# Fitting an antibody to a YokE-like PH domain

A surface that mixes acidic side chains with hydrophobic patches poses a chemical problem: a binder must cover the greasy parts without stranding charges away from water. Here that surface belongs to a YokE-like PH domain-containing protein from Mammaliicoccus, and the binder is an antibody Fv.

Target: MDKFDEMYDKTDYSHMSVLYKTTALVTINEDCKGDCGLFINDMFIVILNKKCDESYFLVSLHNITQKNGFLSKKAILEFPIEEDKVTIDFSFAKDRDNFIDSLNGMIESIRQKHEEEIEKERQEEYKKRDKKNIKRNALICLTKN

Starting antibody, the initial lead: VH: QVQLQESGPGLVKPSETLSLTCTVSGFSVSSPALHWVRQAPGKGLEWLGVIRPSGSTNYNTPFTSRLTISVDTSKNQFSLKLSSVTAADTAVYYCARAKSSPFDHWGQGTLVTVSS VL: EIVLTQSPDFQSVTPKEKVTITCRASQSVYKRLHWYQQKPDQSPKLLIKHVKVLHSGIPSRFSGSGSGTDFTLTINSLEAEDAATYYCQQSTDLPYTFGQGTKLEIK

Structure prediction before any mutation:
């Protein structure tokens, strides 16, 4: 894990707090497979090793497929906008299940925070319009007198 | 170090085919989505199309009948062909990469002039 | 097709002032909105990705904010080298589209 932490510190996401991290065997394509660091921040899952520097917008996650093979317990993450699948292989089903539960919980928390940010911006824009209207109304009153 | 560089003829006659090549280094042409974007003189940026690692392509609506994007993995290159060109196709043409972020690396651009 | 409309088209600005450029989308692009800087005779340069994530090597005076349809690029304390044309771009739906651009000049 320490070598992957150093890799994360060199990414564009180094200033973003890591909400969850682990290591796993990952396959995305021929250039990105093997033991990877998996990092989740408040927007992305970031997947790193010596050959691999991939990031996916978490809210774009469409589907998680669970697949069992001989000595493997897989989670397959689908990102339709990027047209990529991220296959994560766990030694034990407990670890895969814990990862999926954690991932779903973090995605829901991120979506909720995003919805709160949108509402805050709407309220701030509304306050600006109200201040402009109050100032305009005050001018109208002065000119009538 | 990631690099993209466009090459091809700077002058193309009307009705002919504009053909450009983007040579990439520091990454495999087969790993990311690869795009073409153009900019007419004094105008804004126009997205032309994409080719993906799967080989699938999408083209901007005005270009669907005229545009072909392809990859040559042996040369680590991808290319653009735009048929039946007119003066309206005069632009600087950029190749660009979109892997893990939007267009994080661009070629230097090449001006193609369509003139008799 | 998602249309991105930038405002203003042109702005002449005194150094060290705060600059705000807006980009409005015709439909929700969620957080798939990016900003580029282009200087004369140069390729576009990625500034900000996914609304607010600063690209590597970009000075911290640049920041982004916004939501589904309304987005803002901010330059705090403008520098002379910031004179350029700025474009927003969406990657939510094909075709990918750019705003028409905002040209900044230094007074």
């Amino acid at each position: 894990m320490d070598k992957f932490d150093e890799m994360y510190d060199k990414t564009d996401y180094s200033h973003m707090s890591v909400l969850y991290k682990t290591t796993a065997l990952v396959t995305i394509n021929e250039d990105c497979k093997g033991d990877c660091g998996l990092f989740i921040n408040d927007m992305f899952i970031v997947i790193l090793n010596k050959k691999c520097d991939e990031s996916y917008f978490l809210v774009s996650l469409h589907n998680i497929t669970q697949k069992n093979g001989f000595l493997s317990k897989k989670a397959i993450l689908e990102f339709p906008i990027e047209e990529d699948k991220v296959t994560i292989d766990f030694s034990f089903a407990k670890d895969r299940d814990n990862f999926i539960d954690s991932l779903n919980g973090m995605i829901e928390s991120i979506r909720q925070k995003h919805e709160e940010e949108i509402e805050k911006e709407r309220q701030e824009e509304y306050k600006k319009r109200d201040k402009k209207n109050i100032k305009r109304n005050a001018l109208i009153c002065l000119t009538k007198n | 170090q990631v690099q993209l560089q466009e090459s091809g003829p700077g002058l193309v006659k009307p009705s002919e085919t504009l053909s450009l090549t983007c040579t990439v280094s520091g990454f495999s042409v087969s790993s990311p989505a690869l795009h073409w974007v153009r900019q007419a003189p004094g105008k804004g940026l126009e997205w032309l199309g994409v080719i993906r690692p799967s080989g699938s392509t999408n083209y901007n609506t005005p270009f669907t009948s005229r545009l072909t994007i392809s990859v040559d993995t042996s040369k680590n290159q991808f290319s653009l062909k735009l048929s039946s060109v007119t003066a309206a196709d005069t632009a600087v043409y950029y190749c660009a990469r979109a892997k893990s972020s939007p267009f994080d690396h661009w070629g230097q651009g090449t001006l193609v002039t369509v003139s008799s | 097709e998602i249309v991105l409309t930038q405002s203003p088209d042109f702005q002449s600005v005194t150094p060290k002032e705060k600059v705000t450029i807006t980009c409005r989308a015709s439909q929700s692009v969620y957080k798939r909105l990016h900003w580029y800087q282009q200087k004369p005779d140069q390729s576009p340069k990625l500034l900000i990705k996914h609304v607010k994530v600063l690209h590597s090597g970009i000075p911290s005076r640049f920041s982004g904010s916004g939501s589904g349809t309304d987005f803002t690029l901010t330059i705090n304390s403008l520098e002379a080298e910031d004179a350029a044309t700025y474009y927003c771009q969406q990657s939510t739906d094909l075709p990918y589209t750019f705003g028409q651009g905002t040209k900044l000049e230094i007074k």

Numbering is sequential along each chain and follows no antibody scheme. Every structure is predicted, and every effect comes from a computed assessment of the interface rather than a measurement.

## Heavy-chain Ser31Tyr

Problem: Heavy-chain Ser31, in CDR-H1, hydrogen-bonds to target Asp31. Would a tyrosine design bind better or worse than the current lead?

Solution: Worse; predicted binding drops. No reliable structure emerges, so the new contacts are unknown. The bulky ring may not fit where serine does.

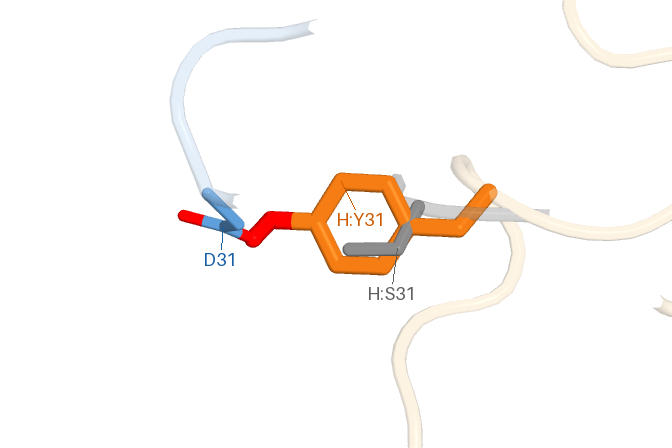
Heavy-chain Ser31Tyr beside target Asp31, with the old side chain gray, the new one orange and the target blue. The close-ups each come from a single predicted structure, whose polar contacts are dashed; the description keeps to bonds found in a majority of the models.

## Heavy-chain Lys99Val

Problem: Heavy-chain Lys99, in CDR-H3, grazes target Glu54. Does a swap to valine improve binding?

Solution: No, predicted binding declines. The complex is too uncertain to read, but lysine may offer an attraction to this acidic region that valine cannot.

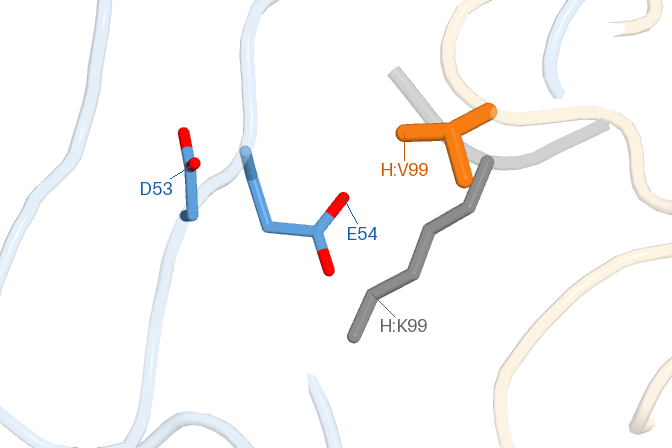
Heavy-chain Lys99Val overlaid on the earlier pose, near target Asp53 and Glu54.

## Heavy-chain Arg52Leu

Problem: Heavy-chain Arg52, in CDR-H2, lies against target Glu83 and forms a salt bridge with it. What follows from leucine?

Solution: Decline, the prediction says. The antibody is not placed with confidence. Plausibly, a purely hydrocarbon side chain makes a poor neighbor for a carboxylate.

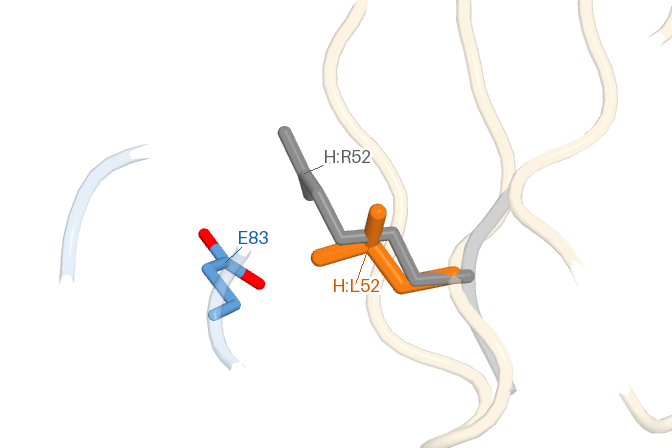
Heavy-chain Arg52Leu overlaid on the earlier pose, beside target Glu83.

## Light-chain Tyr30Trp

Problem: Light-chain Tyr30, in CDR-L1, rests on target Phe57, Val59 and His114. Is tryptophan better or worse?

Solution: Neither; predicted binding is about the same. Tryptophan keeps those partners and reaches target Ile110, but the larger ring brings no evident benefit. The swap is not kept.

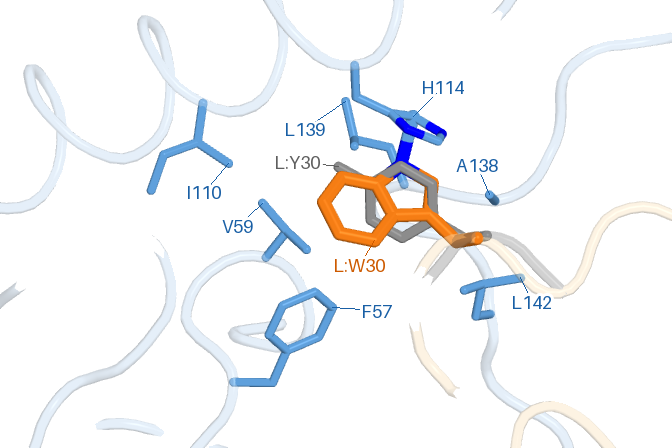
Light-chain Tyr30Trp, with the old binder overlaid on the new pose, near target Phe57, Val59, Ile110 and His114.

## Heavy-chain Ser100Arg

Problem: Heavy-chain Ser100, in CDR-H3, only brushes target Tyr13 and Ser55. Does arginine improve on the current lead?

Solution: No, binding is expected to weaken. Without a trustworthy structure the cause is unclear, though the long side chain may crowd the loop.

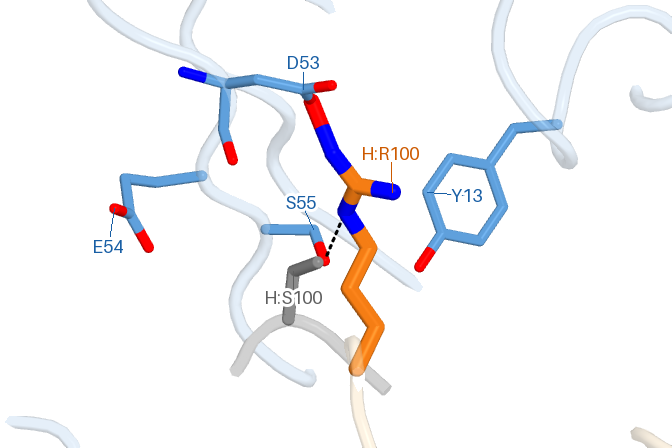
Heavy-chain Ser100Arg near target Tyr13, Asp53, Glu54 and Ser55.

## Heavy-chain Ser100Tyr

Problem: The same serine, lightly touching target Tyr13 and Ser55, becomes tyrosine. What is the consequence?

Solution: A predicted decline, again with no dependable geometry. That both arginine and tyrosine fare worse suggests a preference for a small residue. The starting antibody remains the current lead.

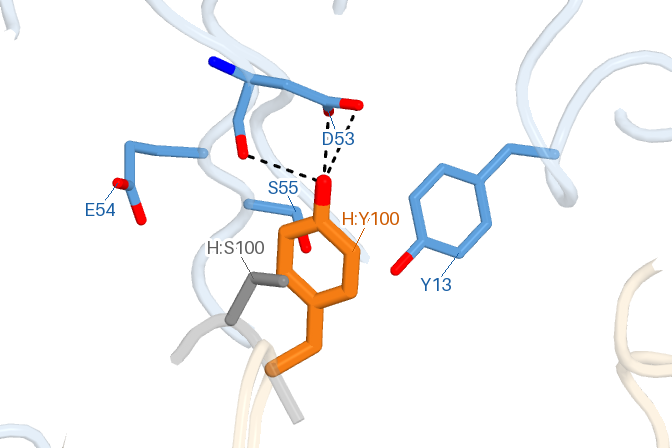
Heavy-chain Ser100Tyr near target Tyr13, Asp53, Glu54 and Ser55.

## Heavy-chain Pro53Lys

Problem: Heavy-chain Pro53, in CDR-H2, has no lasting contact with the target. Would lysine bind better or worse?

Solution: Far better; predicted binding rises sharply, and this design becomes the current lead. Lysine forms a salt bridge with target Asp84. Elsewhere, the heavy-chain Ser54 gains a backbone hydrogen bond with target Glu83, light-chain Lys31 meets target Met43, and light-chain Lys52 pairs with target Asp42.

Heavy-chain Arg52 loses its salt bridge, while heavy-chain Ser31 and light-chain His55 lose hydrogen bonds to target Asp31 and Asp12, respectively. A positive charge beside the acidic loop probably helps, and removing proline may also let the interface resettle.

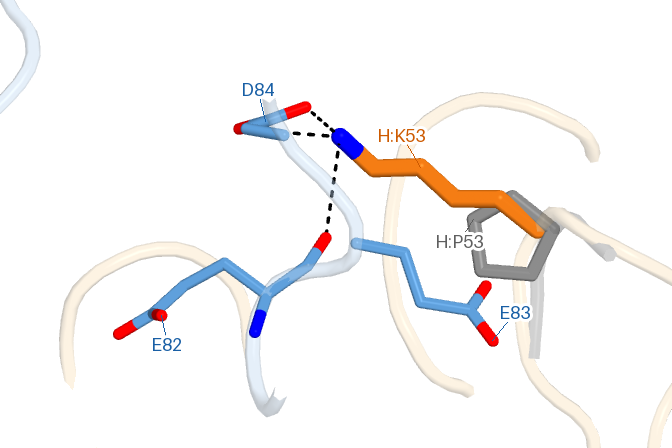
Heavy-chain Pro53Lys, with the old binder overlaid on the new pose, near target Glu82, Glu83 and Asp84.

## Light-chain Tyr30Phe

Problem: In the current lead, light-chain Tyr30 leans only on target His114. Does phenylalanine improve binding?

Solution: Yes, predicted binding improves, and the swap is carried forward. The ring nestles against target Val59, Ile110, Arg111 and His114, while light-chain Val53 gains contact with target Phe44. Lacking the polar groups of tyrosine and tryptophan, phenylalanine may settle more easily into this partly hydrophobic patch, although tryptophan's result comes from an earlier lead.

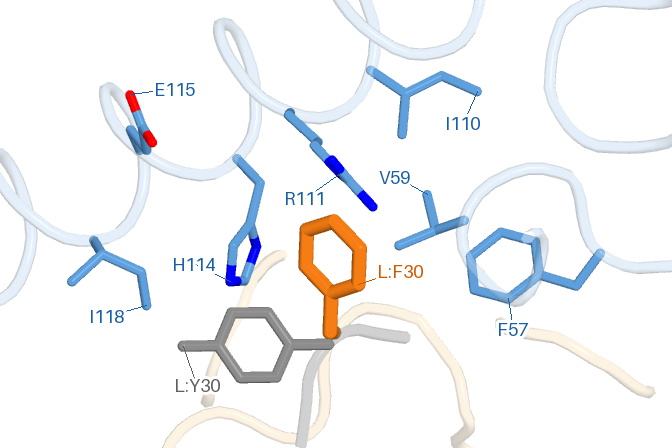
Light-chain Tyr30Phe among target Val59, Ile110, Arg111 and His114.

## Heavy-chain Pro32Arg

Problem: Heavy-chain Pro32, in CDR-H1, has no consistent target partner. What does arginine bring?

Solution: Improvement, as modelled. Arginine makes a salt bridge with target Glu54, and light-chain Asp70 no longer sits close to the like-charged target Glu121. Better charge matching is the likely reason. This design becomes the current lead.

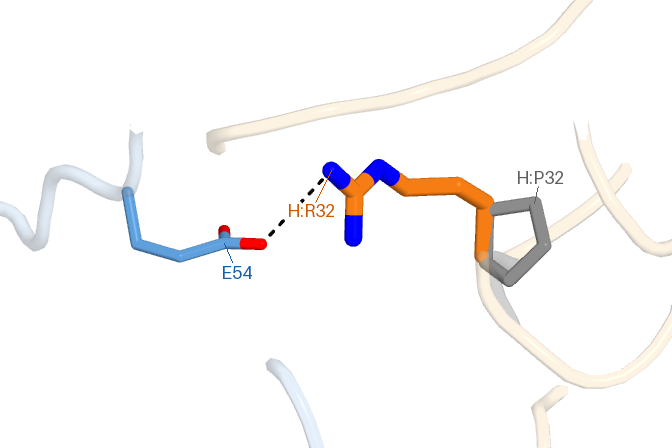
Heavy-chain Pro32Arg beside target Glu54.

## Heavy-chain Arg52His

Problem: Heavy-chain Arg52 now rests on target Glu83 without a salt bridge. Is histidine better or worse?

Solution: Neither; computed binding is about level, and arginine stays. Histidine scarcely reaches Glu83. With heavy-chain Lys53 holding the acidic loop, this position may matter less than in the leucine design, or polar histidine may simply be better tolerated.

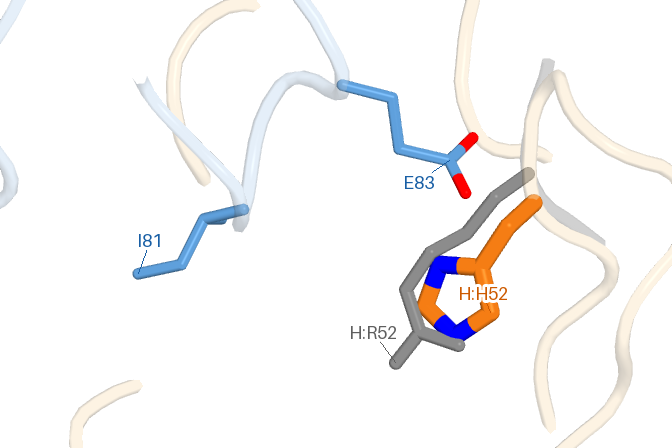
Heavy-chain Arg52His near target Ile81 and Glu83.

## Light-chain Val53Ile

Problem: Light-chain Val53, in CDR-L2, sits against target Asp12, Tyr13, Met16 and Phe44. Does isoleucine improve binding?

Solution: No, predicted binding is on a par. Isoleucine touches the same residues, so its extra carbon seems to fit without adding anything useful. Valine stays.

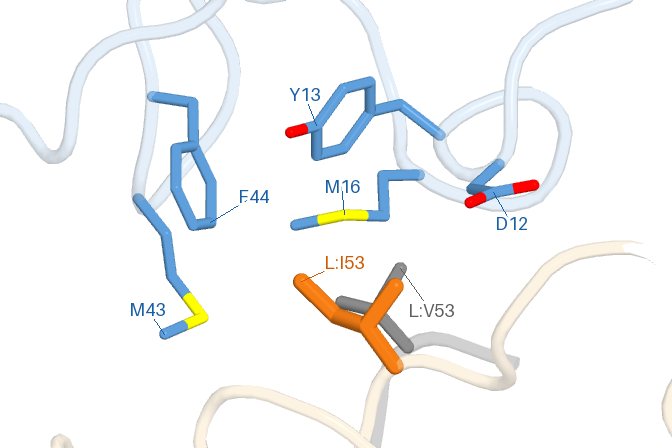
Light-chain Val53Ile among target Asp12, Tyr13, Met16 and Phe44.

## Light-chain His55Lys

Problem: In the current lead, light-chain His55 of CDR-L2 again hydrogen-bonds to target Asp12. What is the consequence of lysine?

Solution: A predicted improvement, and the swap is kept. The hydrogen bond becomes a salt bridge, probably because lysine is reliably charged whereas histidine is mostly neutral. Other gains may contribute: heavy-chain Lys99 pairs with target Asp53, and light-chain Lys49 and Ser67 hydrogen-bond to target Tyr13 and Glu121, respectively.

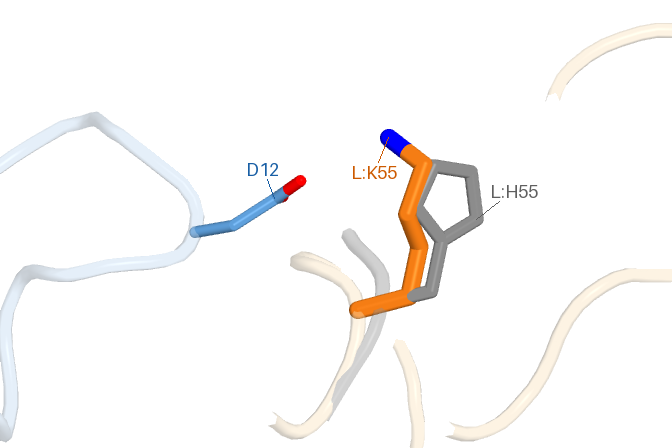
Light-chain His55Lys beside target Asp12.

## Light-chain Val53Tyr

Problem: Light-chain Val53 now contacts target Asp12, Tyr13 and Met16. Would tyrosine bind better or worse?

Solution: Far worse; predicted binding drops steeply, so valine remains. Tyrosine keeps target Met16 but trades Asp12 and Tyr13 for Met43, Phe44 and a hydrogen bond to Asp42. Heavy-chain Ser100 and light-chain Ser28 lose hydrogen bonds to target Glu82 and His114, respectively, and light-chain His50 leaves target Met43. A space that accepts isoleucine apparently cannot take this ring without disturbing the wider interface.

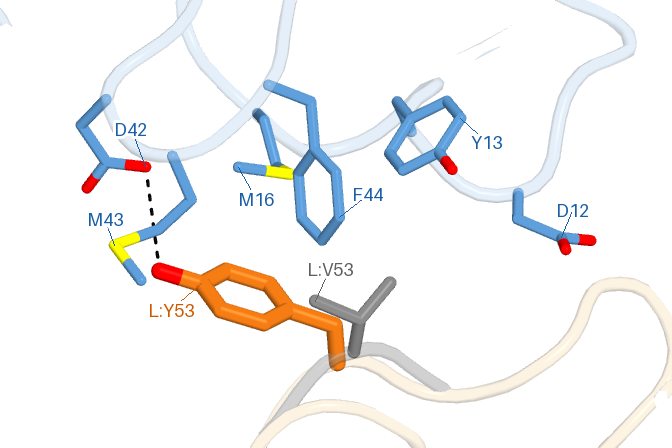
Light-chain Val53Tyr among target Asp12, Tyr13, Met16, Asp42, Met43 and Phe44.

## Light-chain Lys31Asp

Problem: Light-chain Lys31, in CDR-L1, lies along target Met43 and forms a salt bridge with Glu117. Does aspartate improve binding?

Solution: No, expected binding is much the same, and lysine stays. The antibody shifts, letting aspartate keep target Met43, pair with Lys113 and hydrogen-bond to His114. Light-chain Phe30 exchanges target Val59 for Ile118, while the bonds from heavy-chain Ser100 to target Glu82 and light-chain Ser28 to target His114 disappear. This helix offers partners for either charge, and gains seem to offset losses.

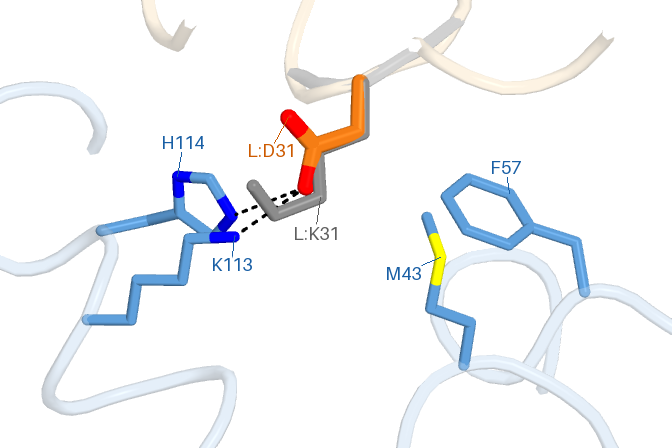
Light-chain Lys31Asp, with the old binder overlaid on the new pose, near target Met43, Lys113 and His114.

## Heavy-chain Ser100Arg in a changed interface

Problem: Heavy-chain Ser100 now hydrogen-bonds to target Glu82 and the backbone of Ser55. What does arginine bring here?

Solution: Decline, by prediction, so serine stays. Arginine keeps the backbone bond, forms salt bridges with target Glu54 and Asp84, presses against Ser55, Tyr56 and Glu82, and hydrogen-bonds to Tyr56. These contacts do not explain the loss. Bulk may be costly, as the earlier swaps here suggest, and heavy-chain Arg32 and Lys53 already serve those salt-bridge partners.

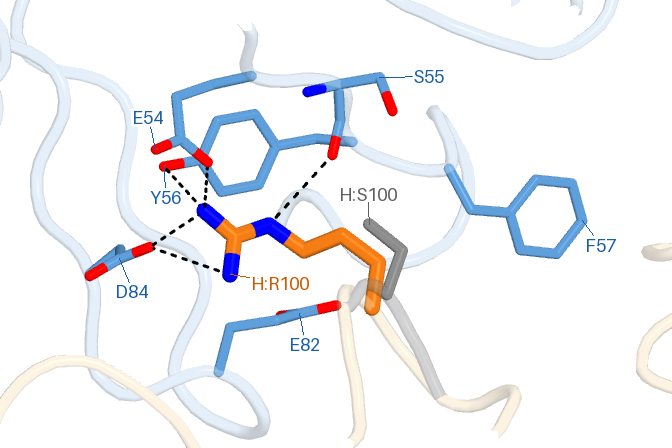
Heavy-chain Ser100Arg among target Glu54, Ser55, Tyr56, Glu82 and Asp84.

## Heavy-chain Pro32Arg and Pro53Lys with light-chain Tyr30Phe and His55Lys

The best design carries these four swaps and is predicted to bind far better than the start, with a confidently modelled interface.

Its sequence: VH: QVQLQESGPGLVKPSETLSLTCTVSGFSVSSRALHWVRQAPGKGLEWLGVIRKSGSTNYNTPFTSRLTISVDTSKNQFSLKLSSVTAADTAVYYCARAKSSPFDHWGQGTLVTVSS VL: EIVLTQSPDFQSVTPKEKVTITCRASQSVFKRLHWYQQKPDQSPKLLIKHVKVLKSGIPSRFSGSGSGTDFTLTINSLEAEDAATYYCQQSTDLPYTFGQGTKLEIK

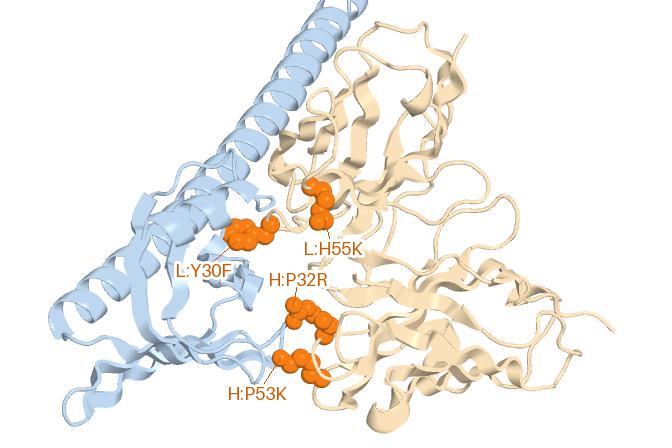
The whole final complex, with the target pale blue, the binder pale orange and side chains that differ from the start as orange spheres.

The predictions favor positive side chains placed at particular acids: heavy-chain Arg32, Lys53 and Lys99 at target Glu54, Asp84 and Asp53, respectively, light-chain Lys49 and Lys55 at target Asp12, and light-chain Lys52 at target Asp42. For packing, they favor phenylalanine at light-chain 30, against target Val59 and Ile110, and valine or isoleucine at light-chain 53, against target Tyr13 and Met16. Light-chain Arg32 and His50 cover target Phe57, though no swap tests them.

Light-chain 31 accepts either charge, and heavy-chain 52 tolerates histidine in the later interface. The models disfavor aliphatic replacements at heavy-chain 52 and 99, and tyrosine at heavy-chain 31 or, especially, light-chain 53. At heavy-chain 100 they prefer a small serine, even when a larger side chain offers more contacts.